# Mutating a nanobody against a putative acyl-CoA N-acyltransferase

The starting design was a nanobody set against a helical face of a putative bacterial acyl-CoA N-acyltransferase. All structures and binding effects here were predicted by computation, and none was measured. Residues are numbered sequentially along each chain, without an antibody numbering scheme.

Target: MEEQLETSPVAYSLIENKSDTAIGHIHFHPTFNDYTYEIGWVIHPDSQKKGYAFEAAKALMEHGFAKMNIQRIVATCQPENTASYQLMEKLGMRREGHFKQCIQRSNGEWCDEYFYAILKTEM

Starting nanobody: QVQLQESGGGLVQPGGSLRLSCAASGDTDSIVLSGWYRQSPGKQRELVATITYLGRTDHVYSVKGRFTISRENAKNAWYLQMNSLKPEDTGVYYCHAFTFLLELSWGQGTQVTVSS

Predicted structure:
Amino acid sequence: MEEQLETSPVAYSLIENKSDTAIGHIHFHPTFNDYTYEIGWVIHPDSQKKGYAFEAAKALMEHGFAKMNIQRIVATCQPENTASYQLMEKLGMRREGHFKQCIQRSNGEWCDEYFYAILKTEM
Amino acid sequence: QVQLQESGGGLVQPGGSLRLSCAASGDTDSIVLSGWYRQSPGKQRELVATITYLGRTDHVYSVKGRFTISRENAKNAWYLQMNSLKPEDTGVYYCHAFTFLLELSWGQGTQVTVSS
């Protein structure tokens, strides 16, 4: 399973690219194709660290659009994760979907996902 | 990897000025966010200011209007101009860089002491 995923853009979503504790956890990697990147984070409740996460995410998005030939950036979160989708909206991302029962938890429960995106021309 | 070296710290009287410099070497083209943190005695390290490769800046409220971050991309360097210094600005100042490889790098720190 994981080896097949590593040969496709979707496989990069399983690779954890962690940053230092100064910003919590952030990831930024190709998905779907070479011109679309997924961004994601664990939002630290400390407002100082939360502010750095916004600045780091915004800087990655700006750099990706300006320098890395990125056309589109996407992000997902569960609908109950208010802090996460509010950050996506603050970054200028638009909700493109609400995927129902798309993820099964280890306990067997099915969960929804919000799907957000932003295009190079929208930045 | 990115390596960082601070300079420009020192002792200054209240109301004085200092200019900190951070010189970057190594994989400097990967840097997307640069900045400064400080650590006051007995406190946690705190963010002071950030600047992106493209020049967008942000400063924490306590230093707005007094400190200015700037960047010189050709020299792989960024600066913190600190004006109207107060005793509470005393601390060790660290430059940092965040890369599109999701790596953080820190300098060794430079001491800033504001006292009469």

In CDR1, the binder's Val32 and Leu33 lay along the target helix running from Tyr52 to His63. In CDR2, Arg56 formed salt bridges with target Glu55 and Glu62. CDR3 reached target Ile23, Ala56 and Leu60 through Phe98, while binder Leu47, Thr50 and His96 gathered around target Tyr52.

## Round 1: Tyr53→Trp/Leu102→Glu

Binder Tyr53, in CDR2, only grazed target Lys67, while Leu102, in CDR3, packed against target Asn17, His27 and Leu60. Following these mutations, the complex showed severely impaired predicted binding. No reliable pose emerged. A carboxylate beside Leu60 may have been costly, though the bulkier tryptophan could also have contributed.

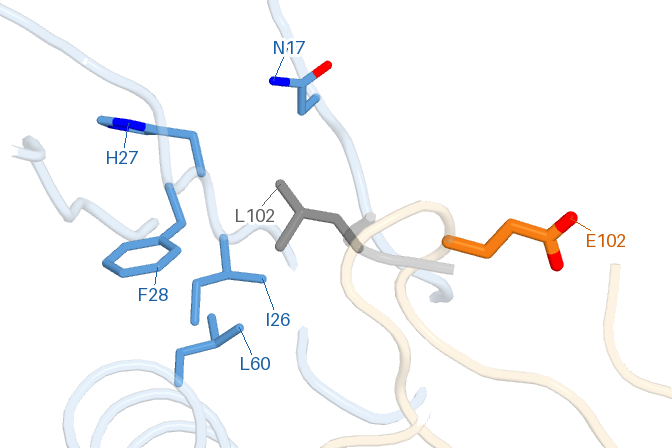
Leu102→Glu overlaid on the earlier pose near target Asn17, His27 and Leu60, with the old side chain gray, the new one orange and target residues blue. These views use one predicted model apiece and draw its polar contacts as dashes; a bond that most other predictions lack is treated as absent in the text.

## Round 2: Leu33→Tyr/Leu102→Ser

Binder Leu33 rested on target Tyr52, Glu55, Ala56 and Ala59, and Leu102 reached Leu60. With both replaced, predicted binding went down sharply, and the model could not settle on an arrangement. Tyrosine may have crowded the helix, and serine offered little nonpolar surface.

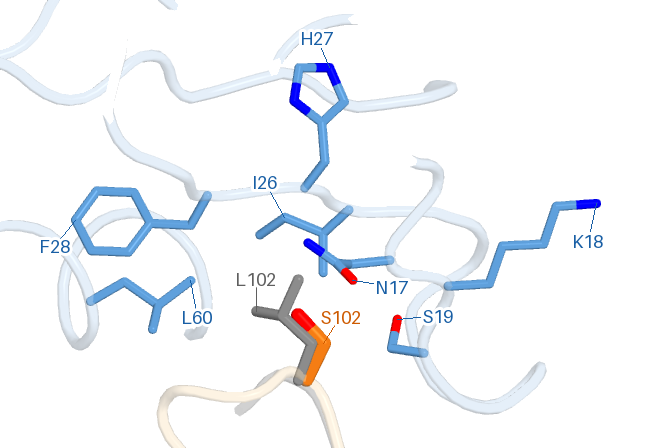
Leu102→Ser overlaid on the earlier pose near target Asn17, His27 and Leu60.

## Round 3: Phe98→Ala/Leu102→Asn

Binder Phe98 covered target Ile23, Ala56 and Leu60, sharing the last with Leu102. Predicted affinity turned out lower, with no dependable pose. Removing a ring and introducing an amide probably left this hydrophobic patch poorly covered.

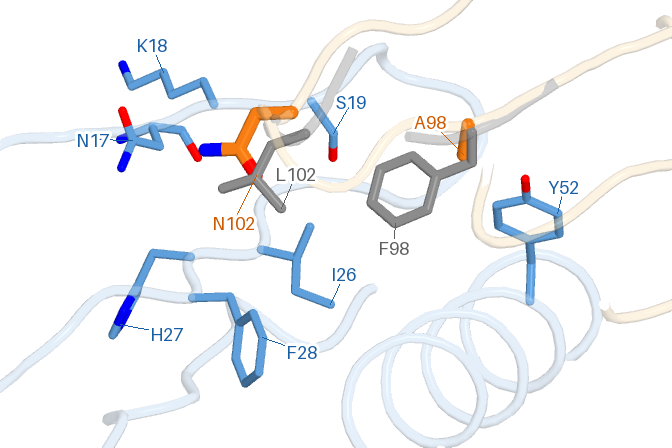
Phe98→Ala/Leu102→Asn overlaid on the earlier pose near target Ile26, His27 and Tyr52.

## Round 4: Asp29→Asn/His96→Asp

Binder Asp29, in CDR1, brushed target His63, whereas His96, in CDR3, packed against target Tyr52 and hydrogen-bonded to it. The variant was predicted to associate far less readily than the best design so far. Its placement was uncertain. Exchanging the histidine ring for a short acid seemed the likelier cause, though neither mutation was tested alone.

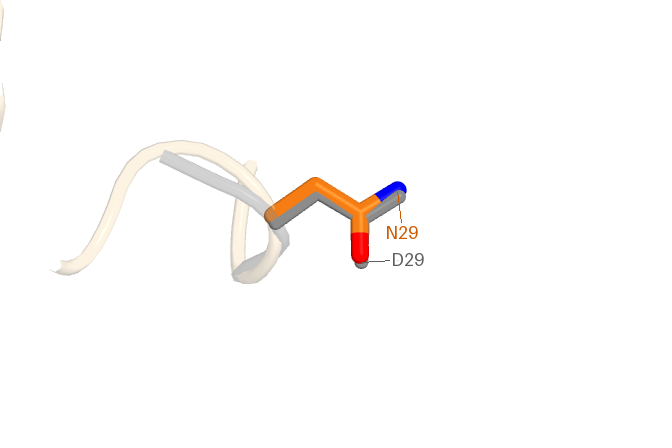
Asp29→Asn overlaid on the earlier pose, with no target residue close enough to draw.

## Round 5: Val32→Ile/Arg56→Ser

Binder Val32 touched target Ala59 and His63. Arg56 paired with target Glu55 and Glu62 and lay against Lys58. The mutated complex showed impaired binding in the prediction and lacked a well-defined pose. Serine has neither the reach nor the charge to bridge those glutamates, which may explain the loss.

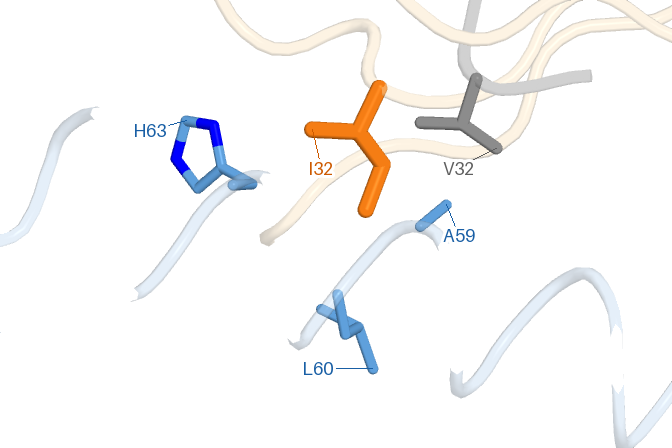
Val32→Ile beside target Ala59, Leu60 and His63.

## Round 6: Leu33→Ile/Phe100→Met

Binder Leu33 sat against the target helix around Ala56, and Phe100, in CDR3, against target His63. Computed binding fell steeply, leaving no trustworthy pose. Both replacements were hydrophobic, so shape probably mattered: isoleucine branches closer to the backbone, and methionine lacks a flat ring.

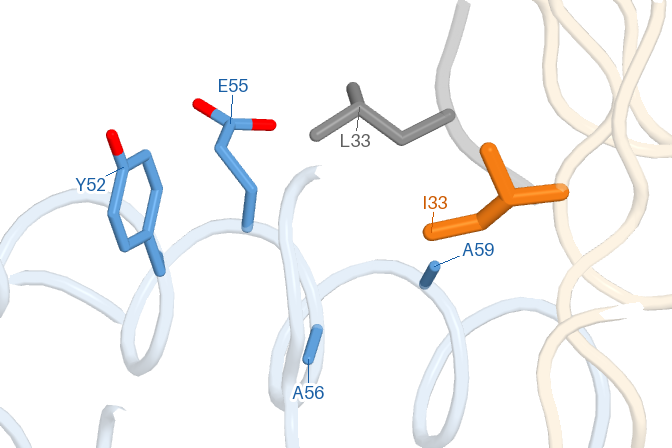
Leu33→Ile beside target Tyr52, Glu55, Ala56 and Ala59.

## Round 7: Phe98→Met

This round changed only binder Phe98, which contacted target Ile23, Ala56 and Leu60. Predicted affinity came out much lower, and the binder could not be placed reliably. The patch apparently needed more than a flexible hydrophobic chain. The contacts did not explain why this cost more than round 3's alanine-containing pair.

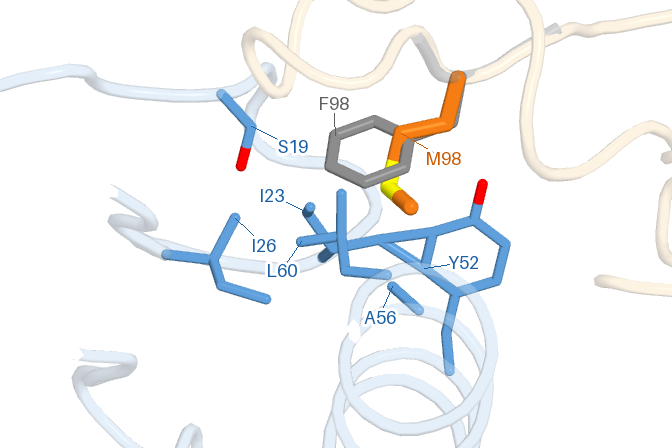
Phe98→Met overlaid on the earlier pose near target Ile23, Ala56 and Leu60.

## Round 8: Leu33→Phe/Phe98→Tyr

Binder Leu33 and Phe98 both packed against target Ala56. The variant was expected to associate much less readily, and no convincing pose was found. A ring at position 33 or a hydroxyl at 98 could have overfilled the space around that alanine.

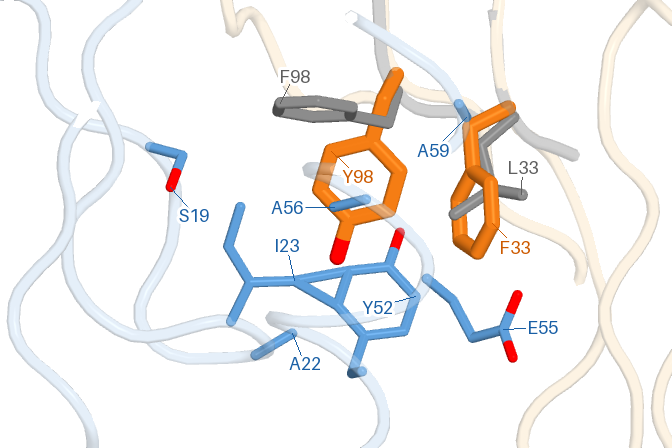
Leu33→Phe/Phe98→Tyr overlaid on the earlier pose near target Ile23, Tyr52 and Ala56.

## Round 9: Leu33→Val

Binder Leu33, spanning the target helix from Tyr52 to Ala59, was shortened on its own. The complex showed strongly impaired predicted binding, with its geometry unresolved. Larger rings and an isomer had also fared poorly here, albeit in pairs, suggesting a close fit to leucine's length and branching.

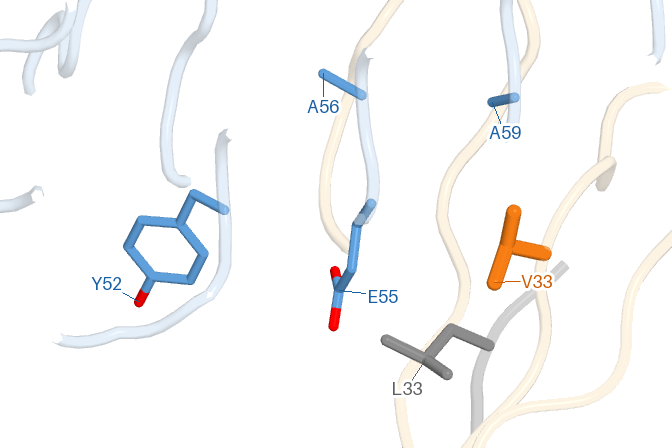
Leu33→Val beside target Tyr52, Glu55, Ala56 and Ala59.

## Round 10: Ser30→Gly/Arg56→Ser

Binder Ser30, in CDR1, had no lasting target contact, while Arg56 bridged target Glu55 and Glu62. Modelled binding went down, and the pose was again uncertain. Two setbacks now shared Arg56→Ser, pointing toward the lost salt bridges, although glycine might also have loosened CDR1.

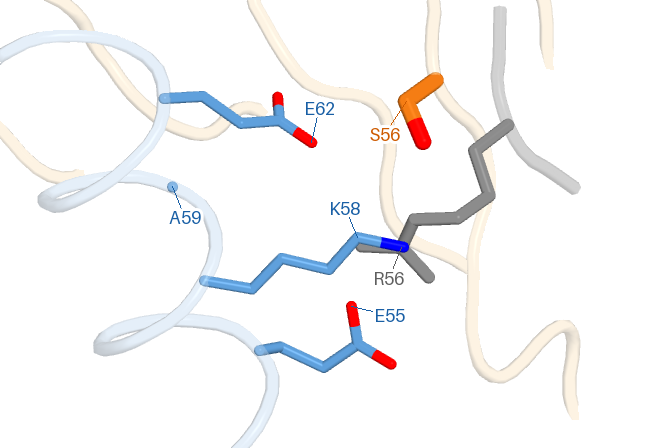
Arg56→Ser beside target Glu55, Lys58 and Glu62.

## Round 11: Val32→Ile/Asp58→Tyr

Binder Val32 touched target Ala59 and His63, and Asp58, in CDR2, sat near the like charge of target Glu55. Predicted affinity turned out higher, and both mutations were carried forward.

Ile32 kept valine's contacts and also reached target Leu60, while Tyr58 packed against Glu55. Extra nonpolar contact and relief of repulsion were both plausible causes, and their shares could not be separated. Isoleucine's presence here also strengthened the case against Arg56→Ser in round 5.

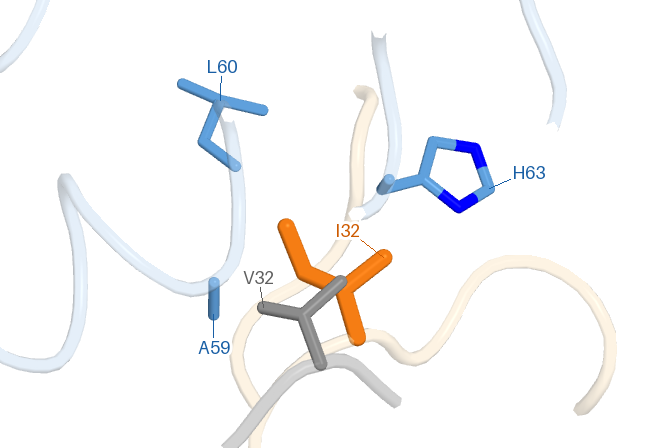
Val32→Ile beside target Ala59, Leu60 and His63.

## Round 12: Thr50→Ala/Glu103→Asn

Binder Thr50, in CDR2, packed against target Tyr52, and Glu103, in CDR3, made no persistent contact. This variant was predicted to associate far less readily than the best design so far, and had no credible pose. Alanine may have left a gap beside Tyr52, or Asn103 may have altered the loop.

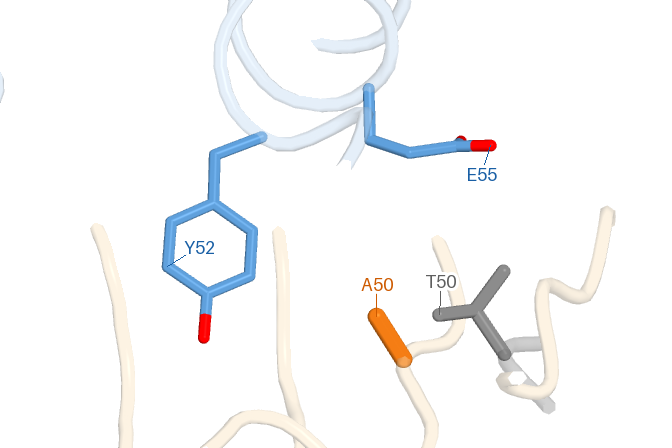
Thr50→Ala beside target Tyr52 and Glu55.

## Round 13: Leu33→Ile/Leu102→Glu

Binder Leu33 still lay on the target helix, while Leu102 now touched target Ile15, His27, Phe28 and Leu60. Following these mutations, computed binding was badly impaired and no clear pose remained. Each had appeared in an earlier setback, so altered branching and a charge among nonpolar residues both stayed suspect.

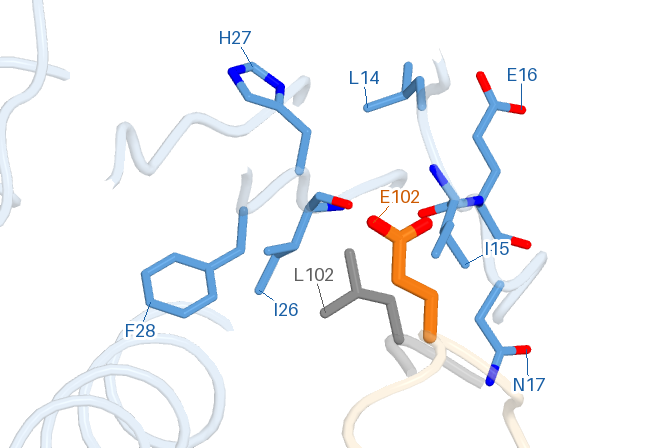
Leu102→Glu overlaid on the earlier pose near target Ile15, His27 and Phe28.

## Round 14: Leu102→Val/Leu104→Ile

In CDR3, binder Leu102 contacted target Ile15, His27, Phe28 and Leu60, while Leu104 only skimmed target Tyr52. Predicted binding went up, and this pair joined the best design so far.

Val102 packed against target Ile26 and Leu60, Ile104 met Ile23, and binder Phe98 regained contact with Leu60. Together, the β-branched residues may have seated the loop better. Unlike the glutamate, serine and asparagine tried at position 102, valine kept it hydrophobic.

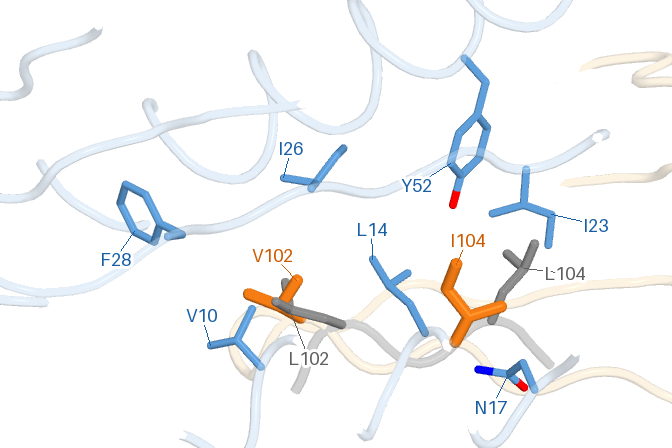
Leu102→Val/Leu104→Ile among target Leu14, Ile23, Ile26 and Phe28.

## Round 15: Leu33→Trp/Phe100→Gln

Binder Leu33 touched target Tyr52, Glu55 and Ala56, and Phe100 leaned on His63. Expected affinity proved far lower, with no reliable placement. Tryptophan was probably a poor fit for leucine's niche, and glutamine gave up the ring against the histidine.

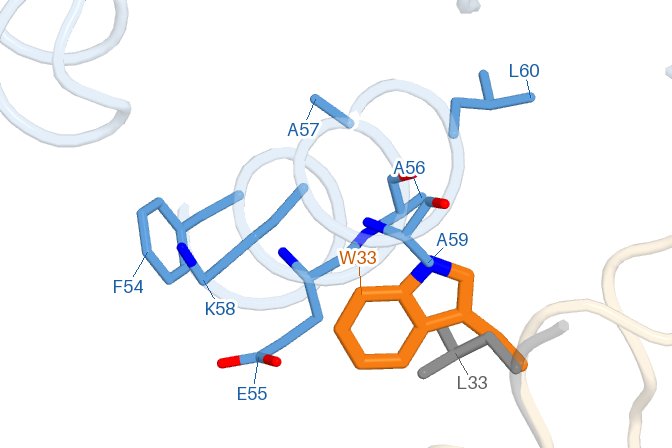
Leu33→Trp overlaid on the earlier pose near target Glu55, Ala56 and Ala59.

## Round 16: Thr52→Ser

Binder Thr52, in CDR2, had no consistent contact with the target. The variant was predicted to associate more readily than the best design so far, and replaced it.

Ser52 itself only grazed target Glu62, but binder Tyr53 now packed against His63 and binder Leu54 against Glu62. The benefit therefore seemed indirect: losing a methyl group may have let CDR2 settle onto the helix.

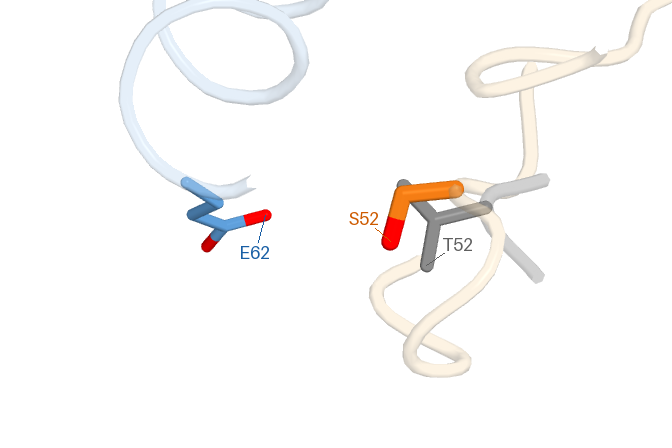
Thr52→Ser beside target Glu62.

## Round 17: Tyr53→Phe/Phe100→Arg

Binder Tyr53 and Phe100 now both contacted target His63. With these mutations, the complex showed greatly impaired modelled binding and no settled pose. Placing a positive charge against histidine seemed the harsher change, but the missing tyrosine hydroxyl could also have mattered.

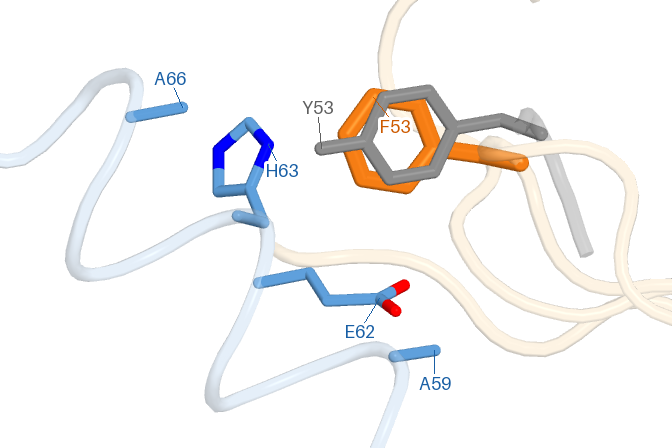
Tyr53→Phe overlaid on the earlier pose near target Glu62, His63 and Ala66.

## Round 18: Tyr53→Asn/Leu54→Thr

Binder Tyr53 and Leu54 rested on target His63 and Glu62, respectively. Predicted binding dropped heavily, and the pose became unreliable. The shorter, more polar side chains probably could not maintain the packing gained in round 16.

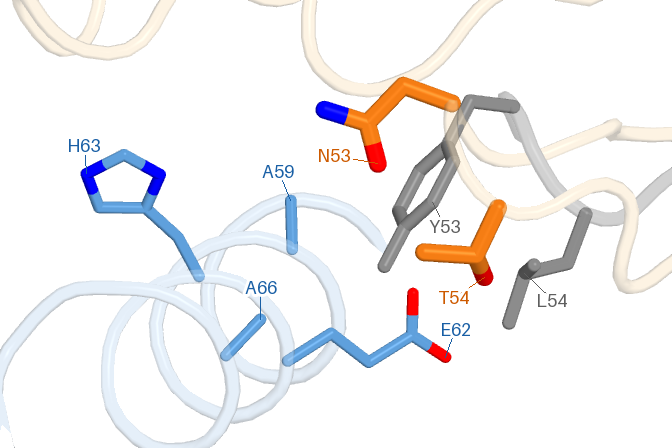
Tyr53→Asn/Leu54→Thr near target Ala59, Glu62, His63 and Ala66.

## Round 19: Thr50→Val

Binder Thr50 packed against target Tyr52. Predicted affinity turned out essentially unchanged, and threonine was retained. The similarly shaped Val50 kept that contact and added target Glu55, but binder Tyr53 lost His63. These changes may have offset each other, and the threonine hydroxyl appeared dispensable.

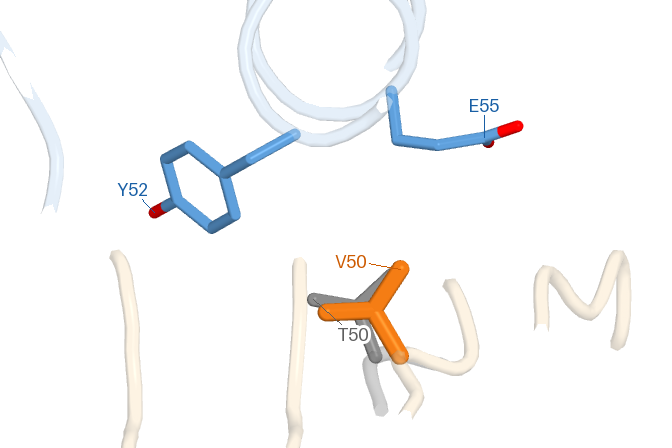
Thr50→Val beside target Tyr52 and Glu55.

## The final design

The best design overall came from round 16 and carried Val32→Ile/Thr52→Ser/Asp58→Tyr/Leu102→Val/Leu104→Ile. It was predicted to bind far better than the start, although its interface was modelled with only moderate confidence.

Final nanobody: QVQLQESGGGLVQPGGSLRLSCAASGDTDSIILSGWYRQSPGKQRELVATISYLGRTYHVYSVKGRFTISRENAKNAWYLQMNSLKPEDTGVYYCHAFTFLVEISWGQGTQVTVSS

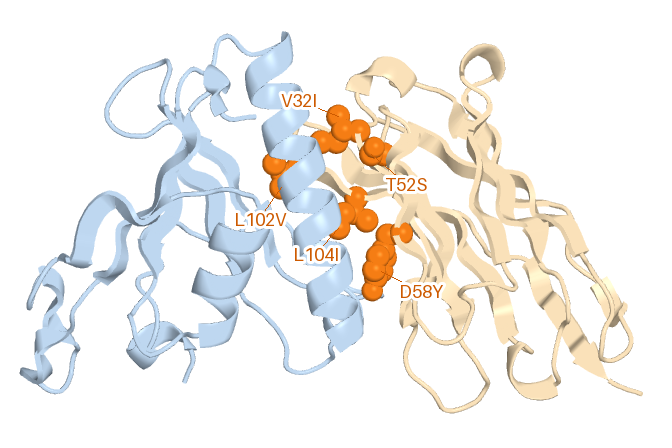
The whole final complex, with the target pale blue, the binder pale orange and side chains differing from the start as orange spheres.

## What this target wants from a binder

The predictions favored closely fitted hydrophobic side chains at the center. Binder Leu33 on the helix and Phe98 against target Ala56 and Leu60 had the clearest support, since even a single conservative replacement at either was costly. Ile32, Val102 and Ile104, all introduced in paired mutations, extended this packing over target Leu14, Ile23, Ile26 and Leu60.

Along the helix, the models favored binder Arg56 between target Glu55 and Glu62, neutral Tyr58 beside Glu55, and the rings of Tyr53 and Phe100 against His63. A small serine at binder position 52 seemed to help Tyr53 and Leu54 make contact. Target Tyr52 was served by binder His96 and by threonine or valine at position 50.

The predictions argued against reshaping binder positions 33 or 98. Less directly, because the mutations came in pairs, they disfavored polar residues at 102, acids at 58 or 96, and losing the arginine at 56 or the ring at 100.